User: My target is a DUF2188 domain-containing protein from Amycolatopsis, possibly a single domain of it, and my binder is a nanobody.

Target: MKCTVYWVSPLLGSWDVRRMGQVVSHHGRKREAVRAAAGLARRDRPSLLQIQRRDGSIESRRVYRRGAPVPGG

Starting nanobody: EVQLVESGGGLVQAGGSLRLSCAASGFTFSDNVMGWYRQAPGKQRVVVASIILDSFTDYSNSVKGRFTISRDNAKNTVYLQMNSLKPEDTAVYYCAKIKEENGVFDVNDVAYWGQGTQVTVSS

Folding the sequences together gives this model.
């Protein structure tokens, strides 16, 4: 089963969004990076979004499952 | 009712292999985040491996390269293949269903535990 993995990772003073290891966007603010990554992950179901802290540890994980259209989330 | 039943534990020589199985019932198995945990004597129960979306797996540093978690959704079963076993792998091993809220999960937030299976690795 194929699963697309997204990361929100720290980069110096900013944040990268990565898809399957490739950087797809850069953001100055974490909230903006998370919003962008979540938008991409929702469209690429099934997918896993992993959000790092500034020190590189995992802050949170979110799974987006294949299935019926999801309400607003 | 959710049930998780582990099997496959036992006594094995160092360097040996075991495969643990966890039969699951009472929930929609294929969509759940599942994990294997262990508790050595006198220690806290800790995550060993987790599996997400049938294919994304994560491992503790102490077992990377030696243990493999997998699942068979047709059989509602999670496996832990344990190779190159060491005496320090001796523990009760538990299967668990990890708690999720709107797709968000933390391997430290377990919804249901199995009863455990003993693994003893002799030198």
């Amino acid at each position: 089963m194929k699963c697309t993995v997204y990361w929100v990772s720290p980069l110096l003073g900013s944040w990268d969004v990565r898809r399957m290891g490739q950087v797809v966007s850069h953001h100055g603010r974490k909230r903006e990076a998370v919003r962008a990554a979540a938008g991409l992950a929702r469209r690429d179901r099934p997918s896993l979004l992993q959000i790092q802290r500034r020190d590189g540890s995992i802050e949170s994980r979110r799974v987006y499952r294949r299935g019926a259209p999801v309400p607003g989330g | 009712e959710v049930q998780l039943v582990e099997s496959g534990g036992g006594l094995v020589q160092a360097g040996g292999s075991l495969r643990l199985s966890c039969a699951a019932s009472g929930f929609t198995f294929s969509d759940n985040v599942m994990g294997w945990y262990r508790q050595a004597p006198g220690k806290q129960r800790v995550v060993v491996a987790s599996i997400i979306l049938d294919s994304f797996t994560d491992y503790s540093n102490s077992v990377k390269g030696r243990f493999t978690i997998s699942r068979d959704n047709a059989k509602n079963t999670v496996y832990l293949q344990m190779n190159s076993l060491k005496p320090e792998d001796t523990a009760v091993y538990y299967c668990a269903k990890i708690k999720e809220e709107n797709g968000v999960f933390d391997v430290n937030d377990v919804a249901y535990w199995g009863q455990g299976t003993q693994v003893t690795v002799s030198s």

Where is the site?

Reply: It spans target strands around Val5, Leu48 and Arg61 to Val63, plus loop residues including Met1, Cys3, Pro46 and Arg65. All structures and binding effects here are computed, not measured. Numbering is sequential along each chain, with no antibody scheme. Substitutions are in the nanobody, and each mutant is compared with the parent sequence, the best so far.

User: Give me a call on Leu53Asp/Asn102Gly: keep, cut, or indifferent?

Reply: Cut; predicted binding worsens sharply. In CDR2, Leu53 rests against target Cys3, Pro46 and Val63, while CDR3's Asn102 only grazes target Arg62. The mutant has no reliable pose, but a charge probably suits that nonpolar patch poorly.

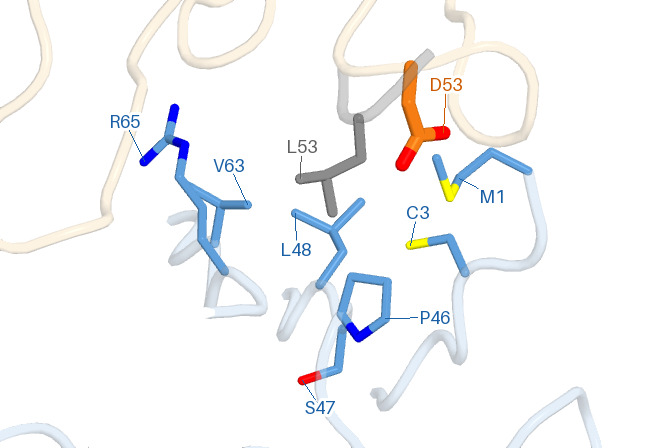
Leu53Asp overlaid on the parent pose near target Cys3, Pro46 and Val63, with the old side chain gray, the new orange and target residues blue. The close-ups each come from a single predicted structure, whose polar contacts are dashed; the text follows the consensus of the predictions, so the two can differ.

User: Is Asn32Leu/Asp54Leu a gain-of-affinity pair?

Reply: Yes, predicted affinity improves, and this becomes the parent sequence. Binder Leu54 packs against target Met1, which aspartate only brushed, while position 32 in CDR1 still just skims target Arg65. Binder Val33 also replaces Ile52 against target Val63. The nonpolar contact with Met1 may explain the gain, though neither substitution is isolated.

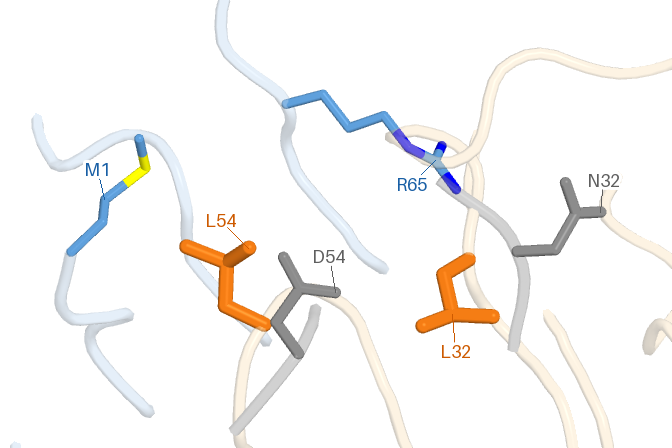
Asn32Leu/Asp54Leu with target Met1 and Arg65.

User: Classify Gly103Met/Phe105Glu: enhancing, neutral, or detrimental?

Reply: Strongly detrimental to predicted affinity. In CDR3, Gly103 and Phe105 form backbone-to-backbone hydrogen bonds with target Val63 and Arg61, much as paired strands do, and the ring covers target Leu48, Arg61 and Val63. No dependable pose emerges; methionine may crowd the pairing, while glutamate replaces the ring with a charge.

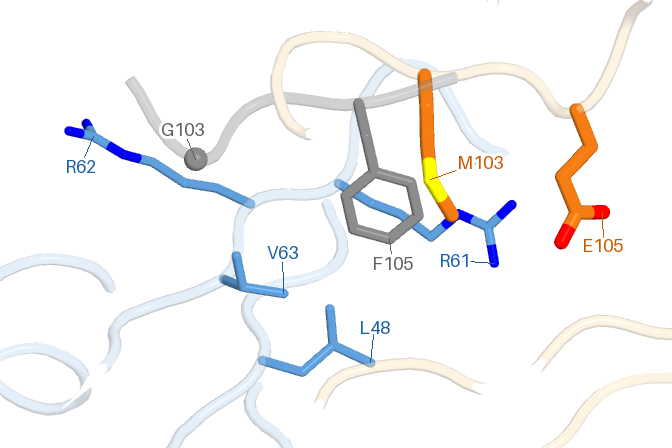
Gly103Met/Phe105Glu overlaid on the parent pose, with target Leu48, Arg61, Arg62 and Val63.

User: Would Asp31Pro/Gly103Thr be a step backward?

Reply: Yes, modelled binding is far worse. CDR1's Asp31 holds target Arg65 through a backbone hydrogen bond and a salt bridge. The mutant's placement is uncertain, but proline removes the charge and constrains the backbone, and branched threonine could disturb the pairing with target Val63.

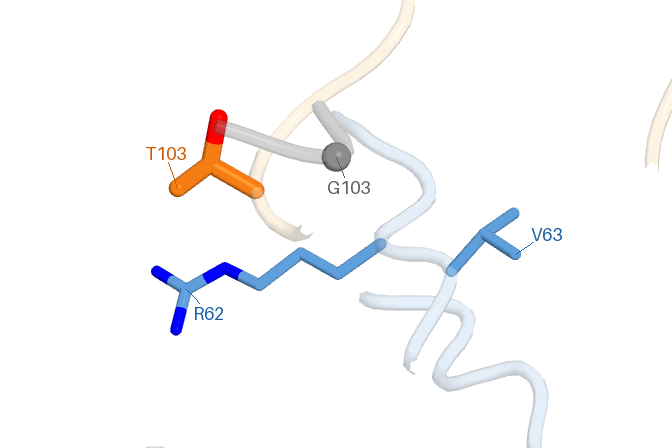
Gly103Thr with target Arg62 and Val63.

User: After Leu53Met/Asn102Leu, does the binder attach better?

Reply: No, it is predicted to attach less well. In the parent sequence, Leu53 contacts target Cys3, Pro46, Val63 and Arg65, and binder Asn102 makes a backbone hydrogen bond to target Arg62. Without a trustworthy mutant pose, the cause is unclear; leucine's shape at 53 may matter as well as its hydrophobicity.

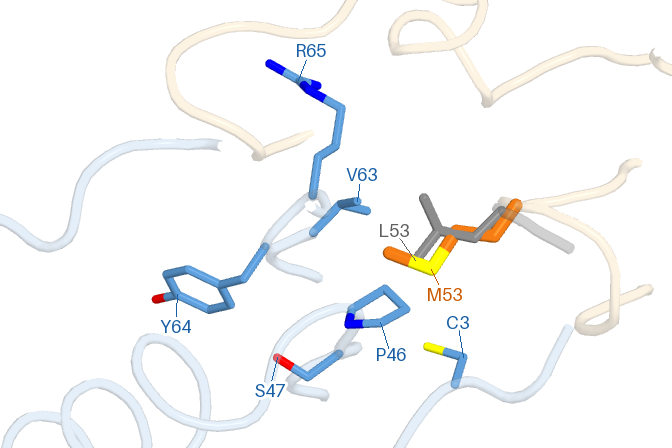
Leu53Met with target Cys3, Pro46, Val63 and Arg65.

User: Keep, cut, or indifferent on Gly103Asp/Val104Glu?

Reply: Cut; computed binding falls steeply, leaving no convincing pose. Binder Val104 lies against target Arg62 in the parent sequence. Acids might seem suited to this arginine-rich strand, but any attraction apparently fails to replace glycine's fit and valine's packing.

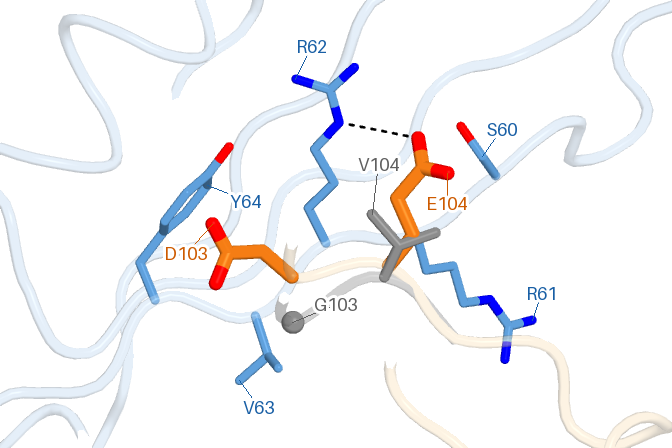
Gly103Asp/Val104Glu with target Ser60 through Tyr64.

User: Does Ser30Asn/Gly103Leu gain affinity?

Reply: No, it greatly reduces predicted affinity. Binder Ser30 hardly reaches target Arg65, so suspicion falls on leucine obstructing the backbone bond to target Val63. That remains an inference, since the mutant cannot be placed reliably.

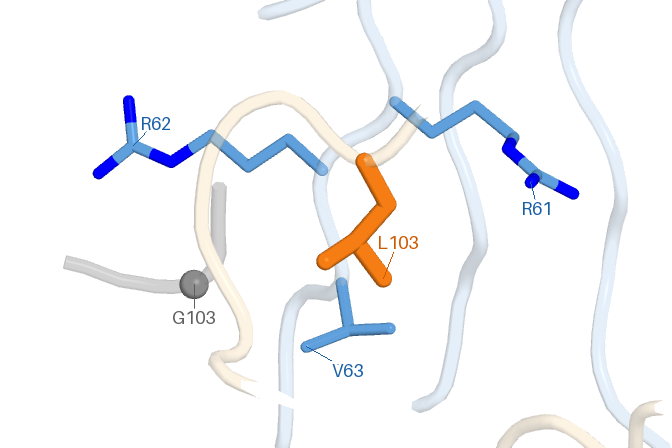
Gly103Leu overlaid on the parent pose, with target Arg61, Arg62 and Val63.

User: Is Phe29Val/Asp31Glu enhancing, neutral, or detrimental?

Reply: Enhancing, by prediction, so both join the parent sequence. Neither residue at binder position 29 touches the target steadily. Glu31 keeps the backbone hydrogen bond to target Arg65 but lacks aspartate's salt bridge, and binder Val33 loses contact with target Val63. These contacts do not explain the gain.

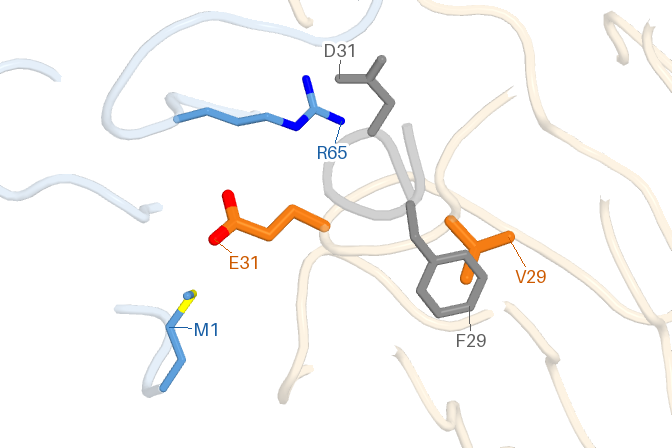
Phe29Val/Asp31Glu with target Met1 and Arg65, the old binder overlaid on the new pose.

User: Would Ile52Gln/Asp58Trp set this binder back?

Reply: Yes, expected binding worsens greatly. In CDR2, Ile52 now sits against target Leu48, and binder Asp58 forms a salt bridge with target Arg61. The mutant's pose is unresolved, but it makes a nonpolar contact residue polar and removes the acid; either could hurt.

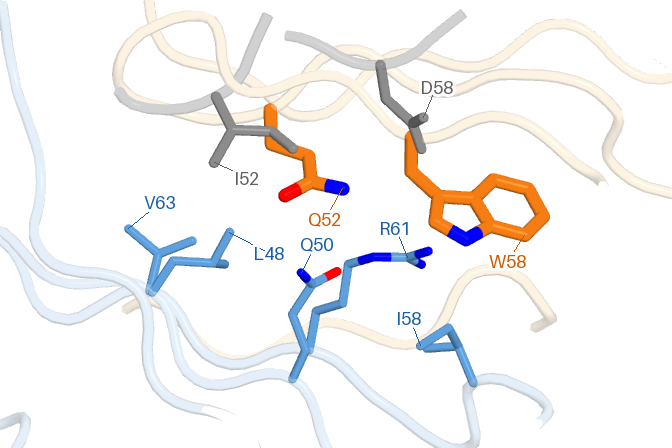
Ile52Gln/Asp58Trp with target Leu48, Gln50 and Arg61.

User: Does it attach better with Glu100Trp/Val104Asp?

Reply: No, modelled attachment is much poorer, with no clear pose. CDR3's Glu100 makes a salt bridge with target Arg65 that tryptophan cannot form, and aspartate probably packs against target Arg62 less well than valine.

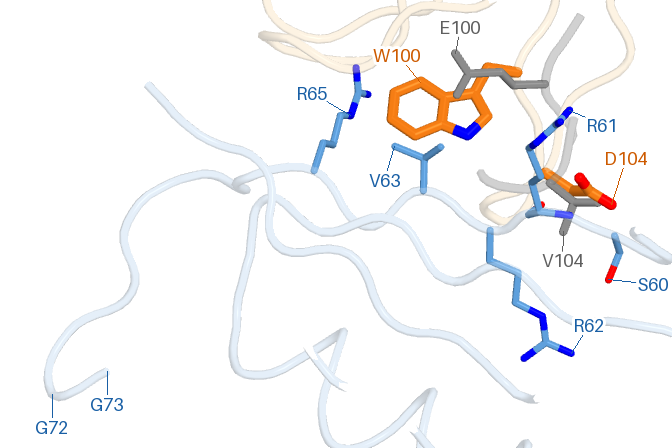
Glu100Trp/Val104Asp with target Arg62 and Arg65.

User: What is your call on Ile52Lys/Phe56Trp?

Reply: Cut; predicted binding is far weaker. Binder Ile52 and Phe56 both meet target Leu48, and the ring also reaches target Val5. Lysine may bury a charge and tryptophan may be too bulky, though no secure pose distinguishes these explanations.

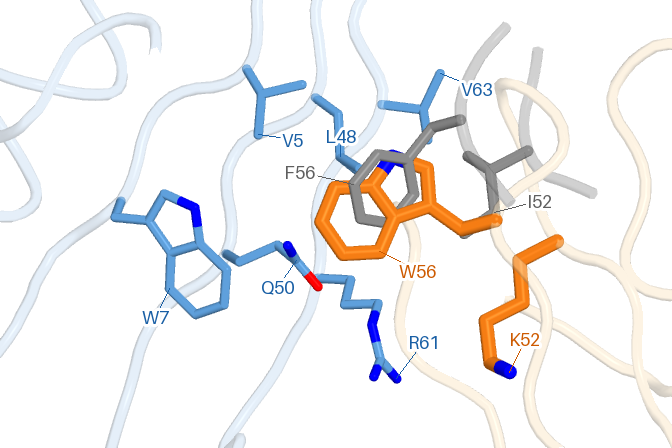
Ile52Lys/Phe56Trp with target Val5, Trp7, Leu48 and Gln50.

User: Is Leu53Gln/Phe105Leu an affinity gain?

Reply: No, computed affinity drops heavily. Binder Leu53 and Phe105 both pack against target Val63. The new contacts are uncertain, but making one side chain polar and shrinking the other plausibly erodes this hydrophobic cluster.

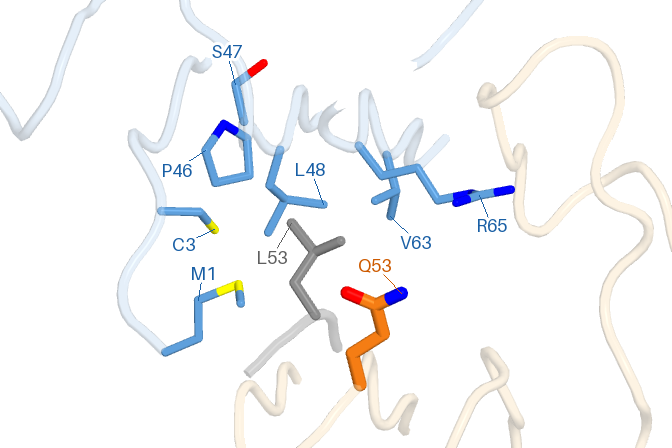
Leu53Gln with target Cys3, Pro46, Ser47 and Val63.

User: How would you classify Glu100Trp/Val104Glu?

Reply: Severely detrimental in the prediction, without a credible pose. The acid that pairs with target Arg65 is gone again. Alongside Trp100, the longer glutamate fails as aspartate does to stand in for the valine beside target Arg62.

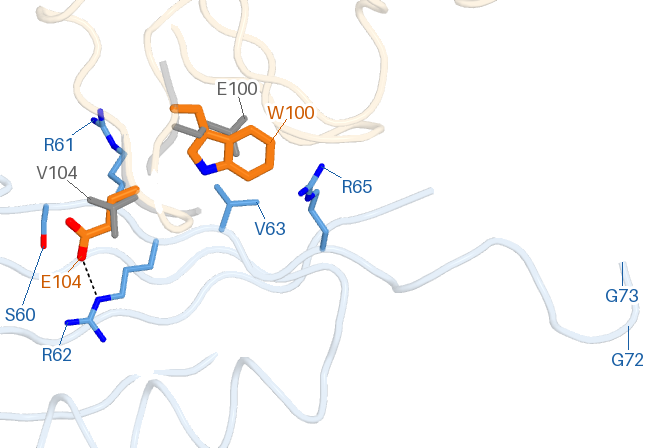
Glu100Trp/Val104Glu with target Arg62 and Arg65.

User: Is Glu100Ser/Gly103Tyr a step backward?

Reply: Yes, a large one for predicted binding. Serine cannot keep the salt bridge to target Arg65, and tyrosine adds a ring where the binder backbone meets target Val63. Both are plausible causes, though the mutant's geometry is in doubt.

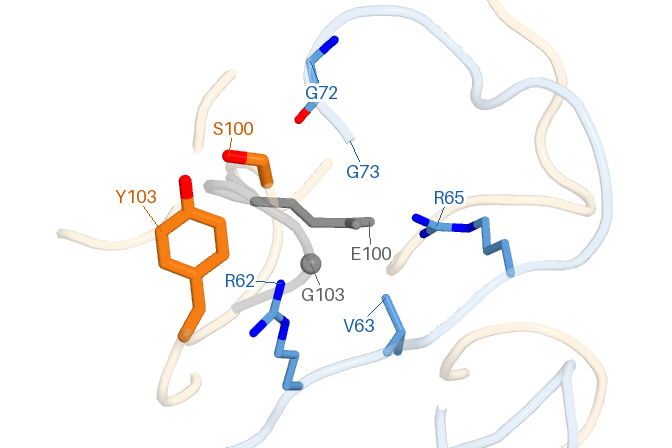
Glu100Ser/Gly103Tyr overlaid on the parent pose, with target Arg62, Val63 and Arg65.

User: After Leu32Asn/Phe56Tyr, does the binder attach better than before?

Reply: Yes, it is predicted to attach far better, making this the parent sequence. Tyr56 keeps phenylalanine's contacts with target Val5 and Leu48, adds target Cys3, and hydrogen bonds to target Gln50. Position 32 returns to asparagine, trading packing against target Val70 for a glancing contact with Arg65.

Nearby, binder Leu54 gains target Cys3 and Pro46, while binder Leu53 gains target Leu48 and loses Arg65. Tyrosine's hydroxyl may help seat CDR2, although the gain belongs to the pair.

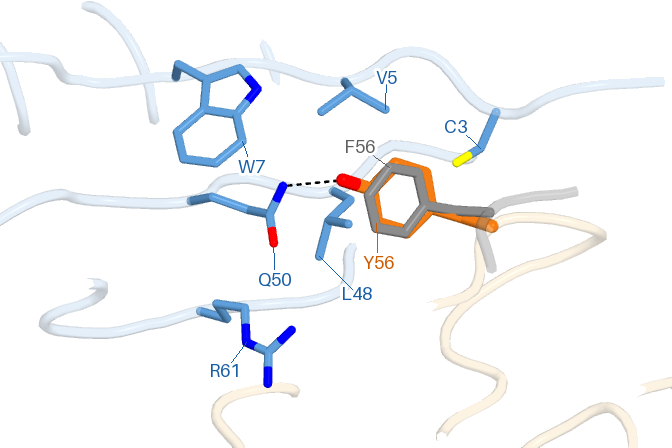
Phe56Tyr with target Cys3, Val5, Leu48 and Gln50.

User: Give me a call on Leu54Ile/Val104Gln.

Reply: Cut; modelled binding worsens substantially. Binder Leu54 spans target Met1, Lys2, Cys3 and Pro46, whereas isoleucine reaches only Met1, perhaps because it branches nearer the backbone. Binder Gln104 swaps packing against target Arg62 for a hydrogen bond, and binder Glu31 loses its backbone bond to target Arg65. The new bond apparently cannot offset those losses.

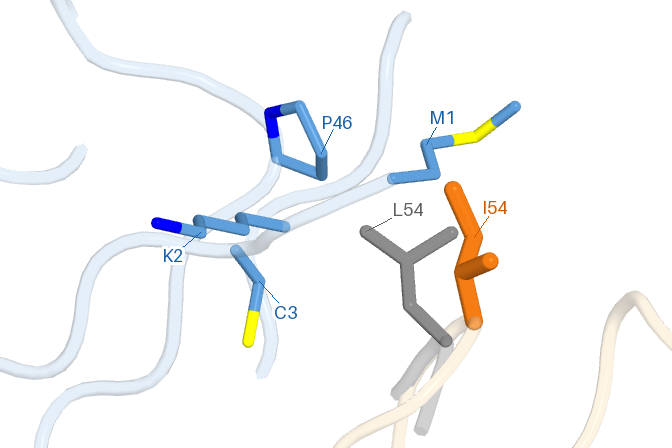
Leu54Ile with target Met1, Lys2, Cys3 and Pro46.

User: Which design ranks highest overall?

Reply: The one carrying Phe29Val/Asp31Glu/Asp54Leu/Phe56Tyr relative to the start. Its predicted binding is far better than the start's, and its interface is modelled with confidence.

Sequence: EVQLVESGGGLVQAGGSLRLSCAASGFTVSENVMGWYRQAPGKQRVVVASIILLSYTDYSNSVKGRFTISRDNAKNTVYLQMNSLKPEDTAVYYCAKIKEENGVFDVNDVAYWGQGTQVTVSS

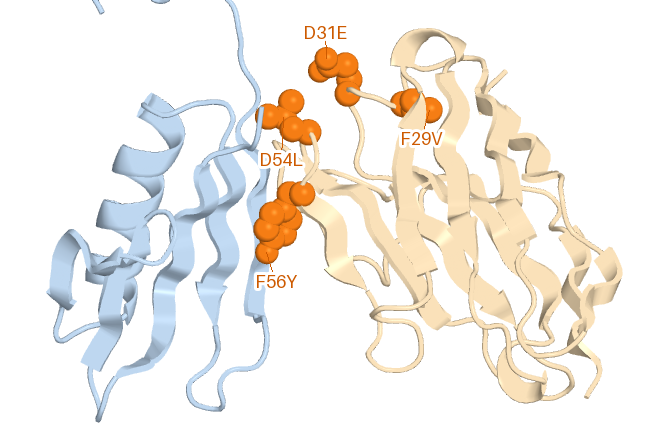
The final complex, with the target pale blue, the binder pale orange and side chains that differ from the start as orange spheres.

User: What does this target want from a binder?

Reply: The predictions favor a hydrophobic CDR2, with Ile52, Leu53 and Leu54 covering the patch around target Met1, Cys3, Pro46, Leu48 and Val63. Binder Tyr56 adds a ring that can also hydrogen bond to target Gln50. In CDR3, they favor backbone bonding from positions 102, 103 and 105 to target Arg61 through Val63, with glycine at 103, compact nonpolar valine at 104 and aromatic phenylalanine at 105. Binder acids at 58 and 100 pair with target Arg61 and Arg65, and the backbone of binder Glu31 also holds that last arginine.

They disfavor adding a side chain at binder position 103, placing polar or charged residues at 52, 53, 104 or 105, and removing the acids at 58 or 100. Even conservative changes such as Leu53Met and Leu54Ile appear in poorer mutants. Because every mutant changes two positions, each single-position preference is an inference.